# Fitting a minibinder to dihydrofolate reductase

How do you fill a greasy cleft that also has charges inside it and around its rim? Burying hydrophobic surface is generally favorable, but stripping water from a charged group is costly unless a partner takes the water's place. That is the problem facing a 65-residue helical minibinder at this site on dihydrofolate reductase from Eubacteriales. Every structure and binding outcome here is computed, not measured.

Target sequence: MRCIVAVDRNWGIGRENRLLCHIPEDLRFFKKTTLGRWLVMGRKTLESLPGGRPLPGRTTVVLTRRPDYACPGALTVHSVEELLKVLPEDREEVFVAGGEEVYRALLPLCETAYVTKIEGNFQADAFFPDLDGDPEWRCLREETVLSEKGFKLRFLVYGRIDRELPEAYNQ

Starting binder: GAFLEFLKSEEGDYEDFEQLREYLDEVTEEEVERLDELVESGDFEELRELMEDVIEDIYIRRLRQ

Modelled complex:
């Protein structure tokens, strides 16, 4: 499965007082990348959405410890084990969309992370794990864009260091 | 403007649009202008598509927090 996250320069994903600015380029990337796919998120993340309802056009799964939680239009699971039973076999179809606890719990099961780094410090109170400091991860792709809003954006793709190199010693 | 009057009309009284009515303060001025134009031109299929896009953008902005 894959993480999809927007972070500030310090891997911050939340904010104390204000929303991250409306960043059209990141919105378009998220829409295109996740449409028709599975989204996995925590209860608080889903509850922050308009009317506490899931984003249309995706199959949403809520991972929560609350046994009585239910959301019309979403699947609810109460453990990682239960999650893995309901997810499609093709885990490339699955995106982890937050928050902090869900990212931390599911990152060990992810092969890829789509990271939008927004240049700035938004005084975040929640964080995504620092993949640049993690020996099991490396940045495979980077594209830098100047946002219409004046922010420098870095669209990064991180992958696991899977060191099964091709042995084919061809001339 | 014209879009607000549409939301009050029978044609705008759909459950699908309740979220947009509730979250109008999260709609940008540019989006309102475009919505007004579509109401005035009577292109209701394009209006519905734009309203769905605007709602989706509100969702994603909140999700990316």
């Amino acid at each position: 499965m894959r993480c999809i996250v927007a972070v500030d320069r310090n891997w911050g994903i939340g904010r104390e007082n204000r929303l991250l600015c409306h960043i059209p380029e990141d919105l378009r990337f998220f829409k295109k990348t996740t449409l028709g796919r599975w989204l996995v998120m925590g209860r608080k993340t889903l509850e922050s959405l308009p009317g506490g309802r899931p984003l249309p056009g995706r199959t949403t799964v809520v991972l929560t410890r609350r046994p009585d939680y239910a959301c019309p239009g979403a699947l609810t699971v109460h453990s990682v084990e239960e999650l893995l039973k309901v997810l499609p076999e093709d885990r490339e179809e699955v995106f982890v969309a937050g928050g902090e606890e869900v990212y931390r719990a599911l990152l060990p099961l992810c092969e890829t992370a789509y990271v939008t780094k927004i240049e700035g410090n938004f005084q975040a109170d929640a964080f995504f794990p620092d993949l640049d400091g993690d020996p099991e991860w490396r940045c495979l792709r980077e594209e830098t864009v100047l946002s219409e809003k004046g922010f420098k954006l870095r669209f990064l793709v991180y992958g696991r260091i899977d060191r099964e190199l091709p042995e084919a010693y061809n001339q | 403007g014209a879009f607000l009057e549409f939301l009050k009309s029978e044609e705008g009284d759909y459950e699908d649009f309740e979220q947009l009515r509730e979250y109008l303060d999260e709609v940008t001025e540019e989006e309102v202008e475009r919505l007004d134009e579509l109401v005035e031109s009577g292109d209701f299929e394009e209006l519905r598509e734009l309203m769905e896009d605007v709602i989706e953008d509100i969702y994603i902005r909140r999700l990316r927090q």

The binder lays helix 4 in the cleft, with helix 2 beside a target loop containing Pro50. Each mutant is made from the best design so far and compared with it.

## Helix 4 and the cleft

Carrying Tyr59Trp + Arg64Asn, the binder is predicted to bind far less readily. Its Tyr59 originally lies against target Leu49, Pro50, Pro54, Leu55 and Pro56, hydrogen bonding to the Pro50 backbone. Its Arg64 reaches target Val5, Ala6 and Phe30 and forms a salt bridge with Asp26. The mutant cannot be placed reliably, so the bulkier ring, the shorter neutral side chain or both could be responsible.

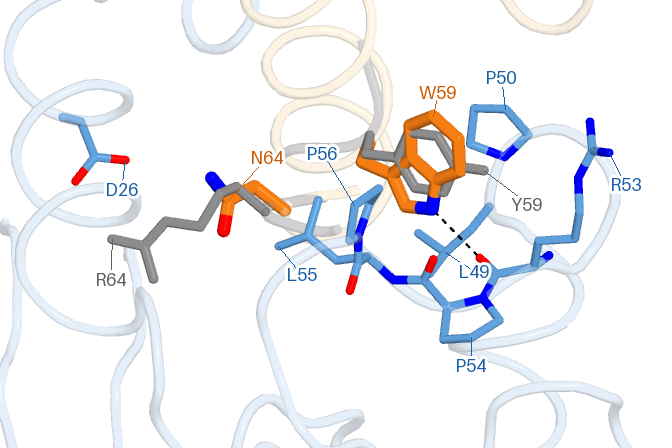
Tyr59Trp + Arg64Asn, with old side chains gray, new ones orange and target residues, including Asp26, Pro50 and Leu55, blue. The close-ups each come from a single predicted structure, whose polar contacts are dashed; the text follows the consensus of the predictions, so the two can differ.

Gln65Arg is worth a look, because it adds a charge without moving predicted binding. The binder's terminal residue only grazes target Gly14 and Arg15 in either form, and target Glu16 offers the arginine no more than a passing contact.

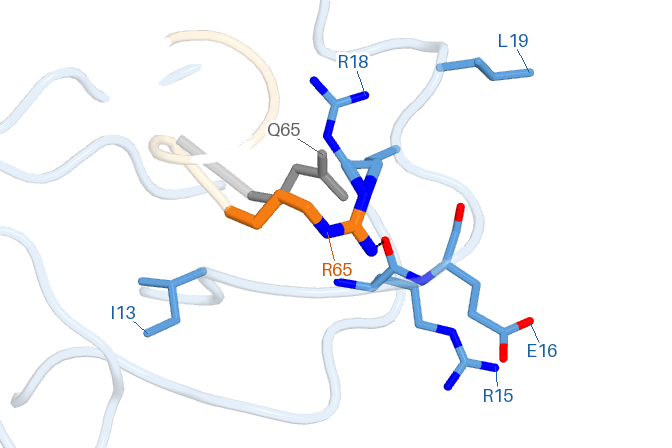
Gln65Arg near target Ile13, Arg15 and Glu16.

With Ile60Ser, the modelled complex seems far more loosely bound. Binder Ile60 nestles among target Leu27, Phe30, Lys31 and Leu55, whereas the serine mutant has no dependable docking position. A small polar side chain probably leaves this oily patch poorly covered.

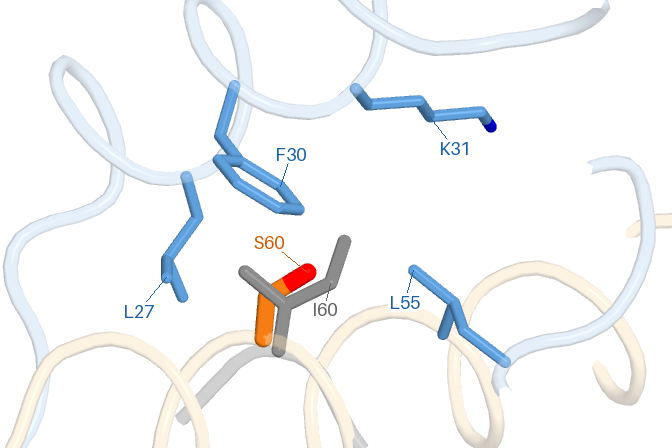
Ile60Ser among target Leu27, Phe30, Lys31 and Leu55.

For Arg64Leu, the computed verdict is essentially unchanged binding. Leucine keeps target Phe30 but gives up Val5, Ala6 and the Asp26 salt bridge. That bridge may earn little more than it costs to remove water from its charges.

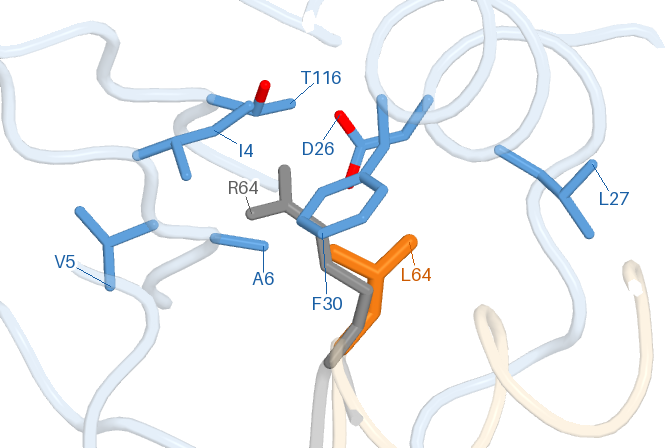
Arg64Leu with target Val5, Ala6, Asp26 and Phe30.

The binder with Asp57Leu + Ile60Leu is predicted to be comparable to the starting design. Its Leu60 still covers target Leu27, Phe30 and Leu55, suggesting that another hydrophobe of this size can serve. Position 57 trades a salt bridge with target Lys31 for contact with Leu27, while binder Asp53 picks up the lysine.

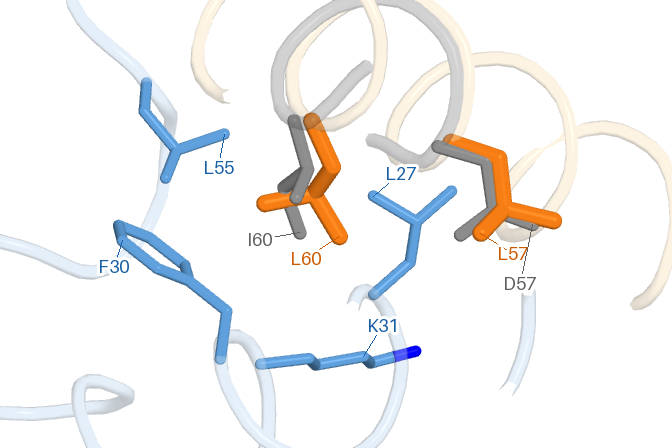
Asp57Leu + Ile60Leu beside target Leu27, Phe30, Lys31 and Leu55.

Introducing Arg61Val + Arg64Trp sharply lowers predicted affinity. These binder arginines normally meet target Leu27 and the pocket around Asp26, respectively, and the mutant finds no convincing placement. Tryptophan may be too bulky for the pocket, though the valine could also contribute.

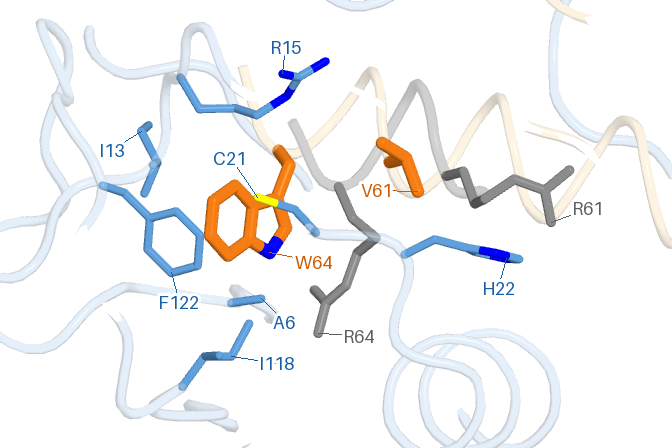
Arg61Val + Arg64Trp with target residues including Ala6, Cys21 and Phe122.

## The rim and floor of the cleft

Given Gln19Ile + Asp57Asn, the binder is expected to bind more readily. Its Gln19 only skims target Pro50 and Arg53, whereas Ile19 rests against the proline ring. Binder Asn57 replaces the salt bridge to target Lys31 with a hydrogen bond and also touches Leu27. Salt bridges appear from binder Asp53 to target Lys31 and from binder Glu30 to target Lys149, while binder Tyr59 loses its hydrogen bond. The mutations cannot be credited separately, and both carry forward.

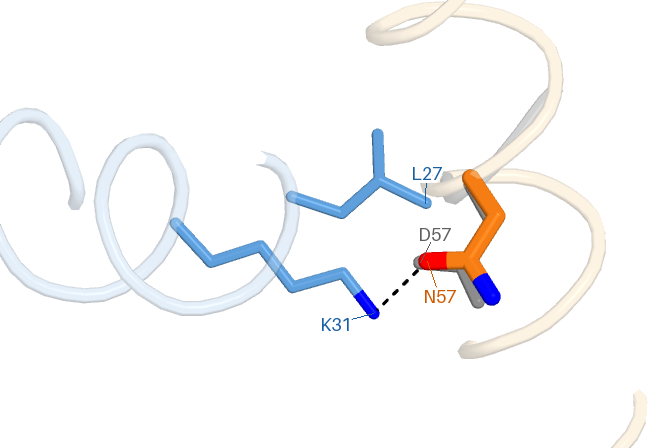
Asp57Asn beside target Leu27 and Lys31.

Tyr59Gln deserves a look, because it improves predicted binding. Glutamine covers less of the target loop than tyrosine, keeping Pro50 and Leu55, but hydrogen bonds to the backbone of target Arg53. Binder Glu15 and Asp16 now form salt bridges with that arginine, although binder Tyr23 loses its hydrogen bond to target Gly51. The slimmer side chain may let the loop settle against helix 2. This mutant becomes the best design so far.

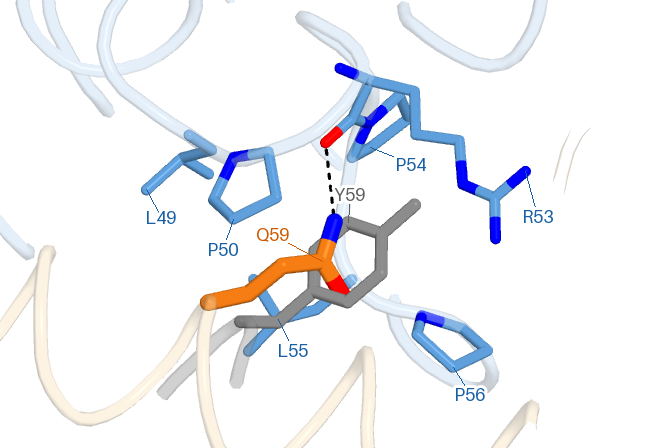
Tyr59Gln against target Pro50, Arg53 and Leu55.

For Asn57Phe + Leu63His, the prediction is greatly weakened binding, with no trustworthy arrangement of the complex. Phenylalanine cannot reproduce asparagine's hydrogen bond to target Lys31, and histidine brings a polar ring where leucine meets target Phe30 and Ala97. Either could account for the loss.

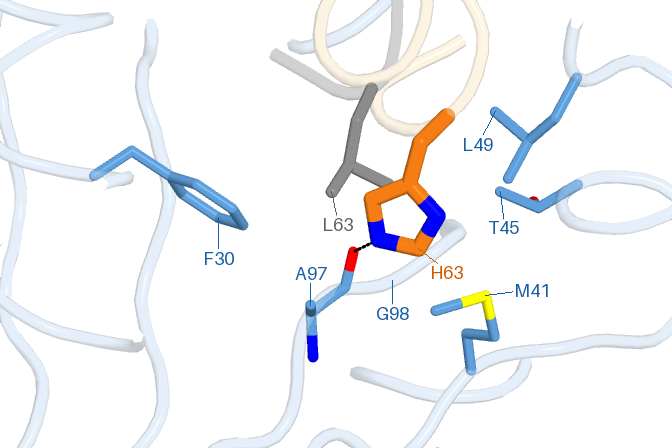
Leu63His near target Phe30, Met41 and Ala97.

## From helix 3 to the target's loops

The binder with Val32Leu is a predicted match for the best design so far. Neither side chain at this helix 3 position makes lasting contact with the target, and valine stays.

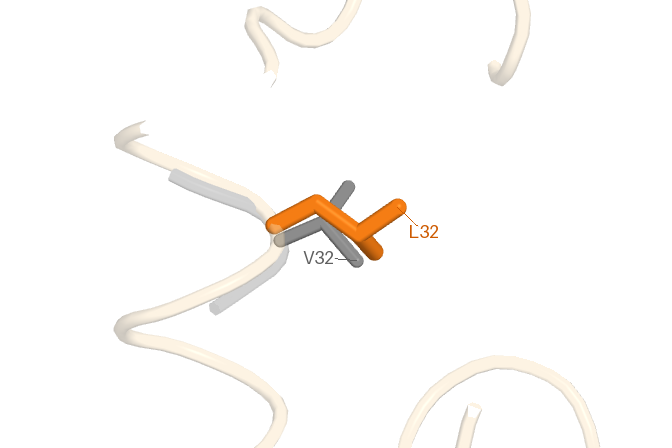
Val32Leu, with no target residue close enough to draw.

Introducing Glu56Asp lowers computed affinity. Aspartate preserves the salt bridge with target Arg58 and the contact with Pro56, but no longer lies against Lys31. Since the charge is the same, glutamate's extra methylene probably supplies useful reach and packing.

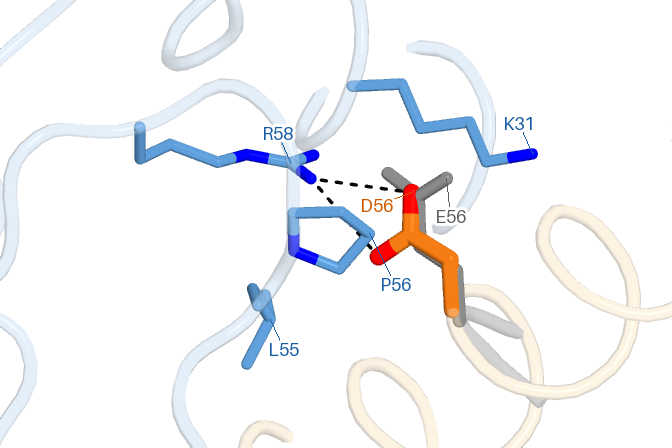
Glu56Asp with target Lys31, Pro56 and Arg58.

Carrying Tyr23Glu + Arg64Val, the binder is predicted to bind much less readily. Position 23 still touches target Pro50. Valine retains target Ala6 and Phe30 but loses Val5, the Asp26 salt bridge and a hydrogen bond that arginine now makes to Thr116. Leucine shed that bridge harmlessly in the starting design, so its loss alone is an incomplete explanation. Valine's shape or the new glutamate may matter too.

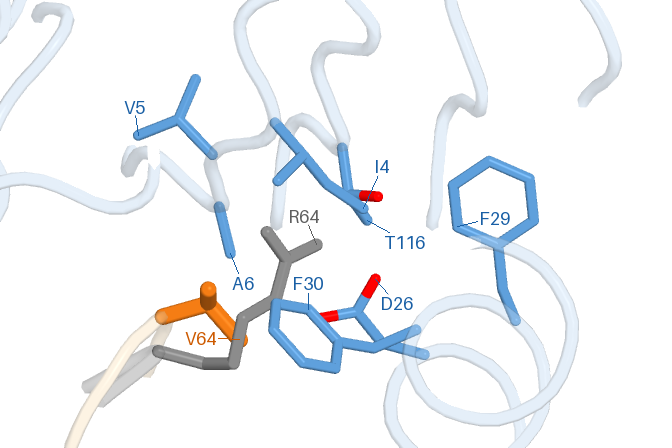
Arg64Val near target Ala6, Asp26, Phe30 and Thr116.

Ile19Phe merits a look, because it impairs modelled binding. The ring meets target Pro50 and Arg53 instead of Gly51, where isoleucine sits in the best design so far. Binder Gln59 loses target Pro50, and binder Leu63 shifts from target Ala97 to Leu49. New hydrogen bonds also form, so the contacts give no simple explanation.

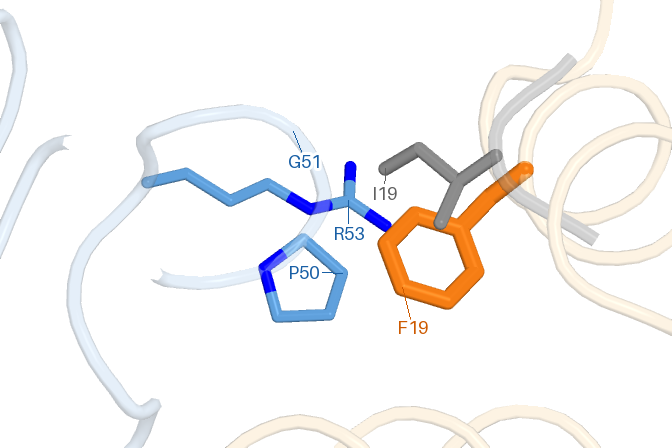
Ile19Phe beside target Pro50, Gly51 and Arg53.

With Glu56Lys + Asn57His, the predicted complex seems much more loosely bound, and its geometry is uncertain. Lysine puts a positive charge where glutamate pairs with target Arg58, close to Lys31. Repulsion is plausible, but histidine also replaces the asparagine that hydrogen bonds to target Lys31.

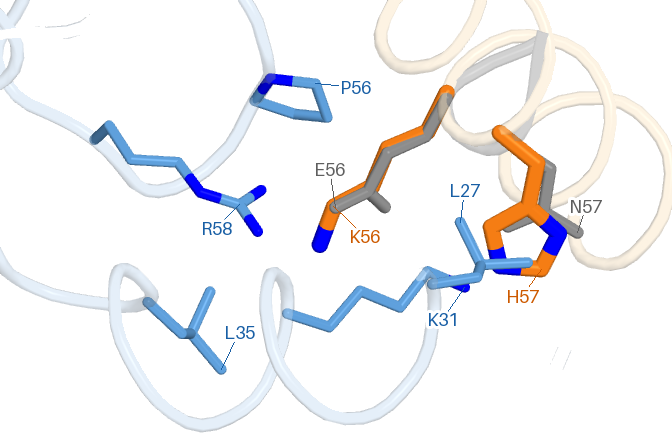
Glu56Lys + Asn57His laid onto the earlier design's pose, near target Leu27, Lys31 and Arg58.

For Ile55Trp + Ile58Tyr, the computed result is far weaker binding. Beforehand, binder Ile55 just brushes target Arg53 and binder Ile58 touches target Pro50. Both new rings meet that proline, with tryptophan adding target Gly51 and tyrosine adding Leu20. Meanwhile, binder Glu15, Ile19 and Tyr23 lose their loop contacts, suggesting that the rings crowd out helix 2.

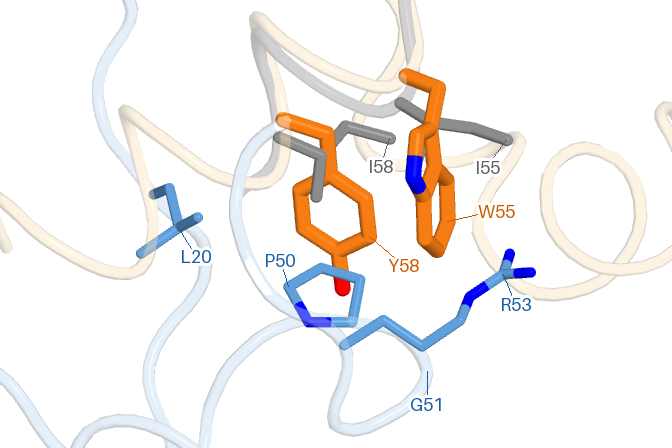
Ile55Trp + Ile58Tyr around target Leu20, Pro50, Gly51 and Arg53.

## The supporting helices and the Phe30 patch

The binder with Phe17Tyr + Leu63Ile is predicted to bind about as well as the best design so far. Position 17 has no persistent target contact either way. Binder Ile63 keeps target Phe30 and exchanges Ala97 for Leu49 and Leu55, apparently an even hydrophobic trade.

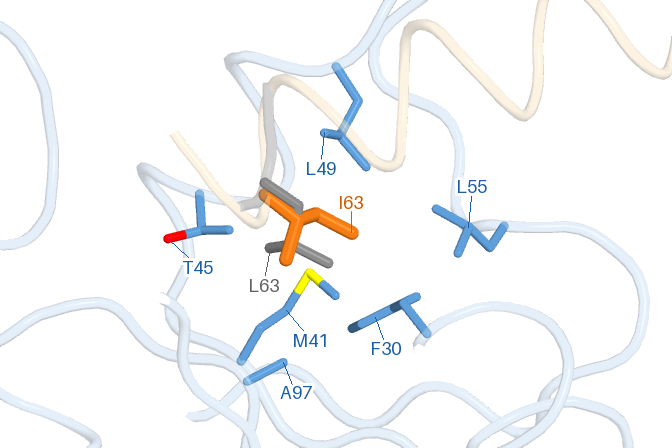
Leu63Ile among target Phe30, Leu49, Leu55 and Ala97.

Introducing Glu5Asp leaves expected affinity about the same. This helix 1 position keeps its charge, and neither acid consistently engages the target.

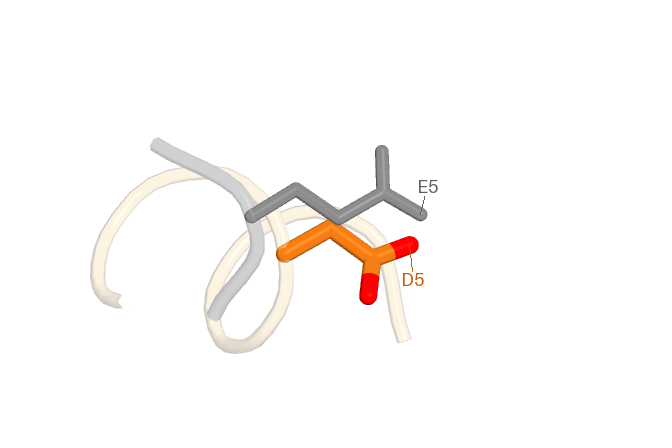
Glu5Asp, with no target residue near enough to show.

With Asp16Asn + Tyr23Asp, the modelled complex seems about as tightly bound. Position 16 swaps its salt bridge with target Arg53 for a hydrogen bond, and position 23 nearly lets go of target Pro50. Gains elsewhere may compensate: binder Gln59 hydrogen bonds to the backbone of target Pro54, and binder Arg62 meets target Leu49.

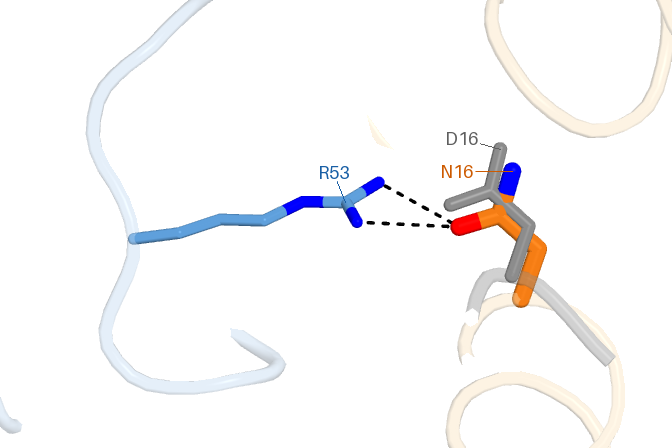
Asp16Asn beside target Arg53.

## The whole interface

The best design overall carries Gln19Ile + Asp57Asn + Tyr59Gln and is predicted to bind far better than the start, with a confidently modelled interface.

Final binder: GAFLEFLKSEEGDYEDFEILREYLDEVTEEEVERLDELVESGDFEELRELMEDVIENIQIRRLRQ

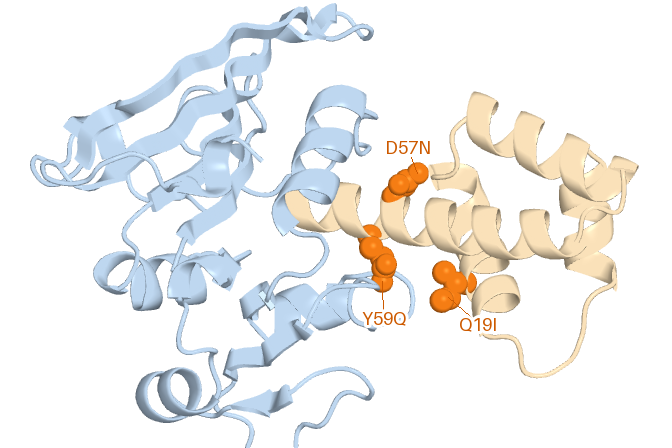
The final complex, with the target pale blue, the binder pale orange and the side chains changed by Gln19Ile + Asp57Asn + Tyr59Gln as orange spheres.

The predictions favor a helix 4 with medium-sized hydrophobes, isoleucine or leucine, at binder positions 60 and 63 against target Phe30. Arginine at 64 complements target Asp26, though leucine does about as well in the starting design. At the rim, they favor glutamate at binder 56 for target Arg58 and glutamine at 59 for the target's loop backbone. Isoleucine at 19 and asparagine at 57 are favored as a pair. Binder acids at 15 and 16 meet target Arg53, although the charge at 16 appears dispensable.

The clearest things to avoid in the binder are serine at 60, a shorter acid at 56 and phenylalanine at 19. Lysine at 56, histidine at 63 and large aromatics at 55, 57, 58 or 64 also look risky, as does tryptophan at 59, but those warnings come only from combined mutations.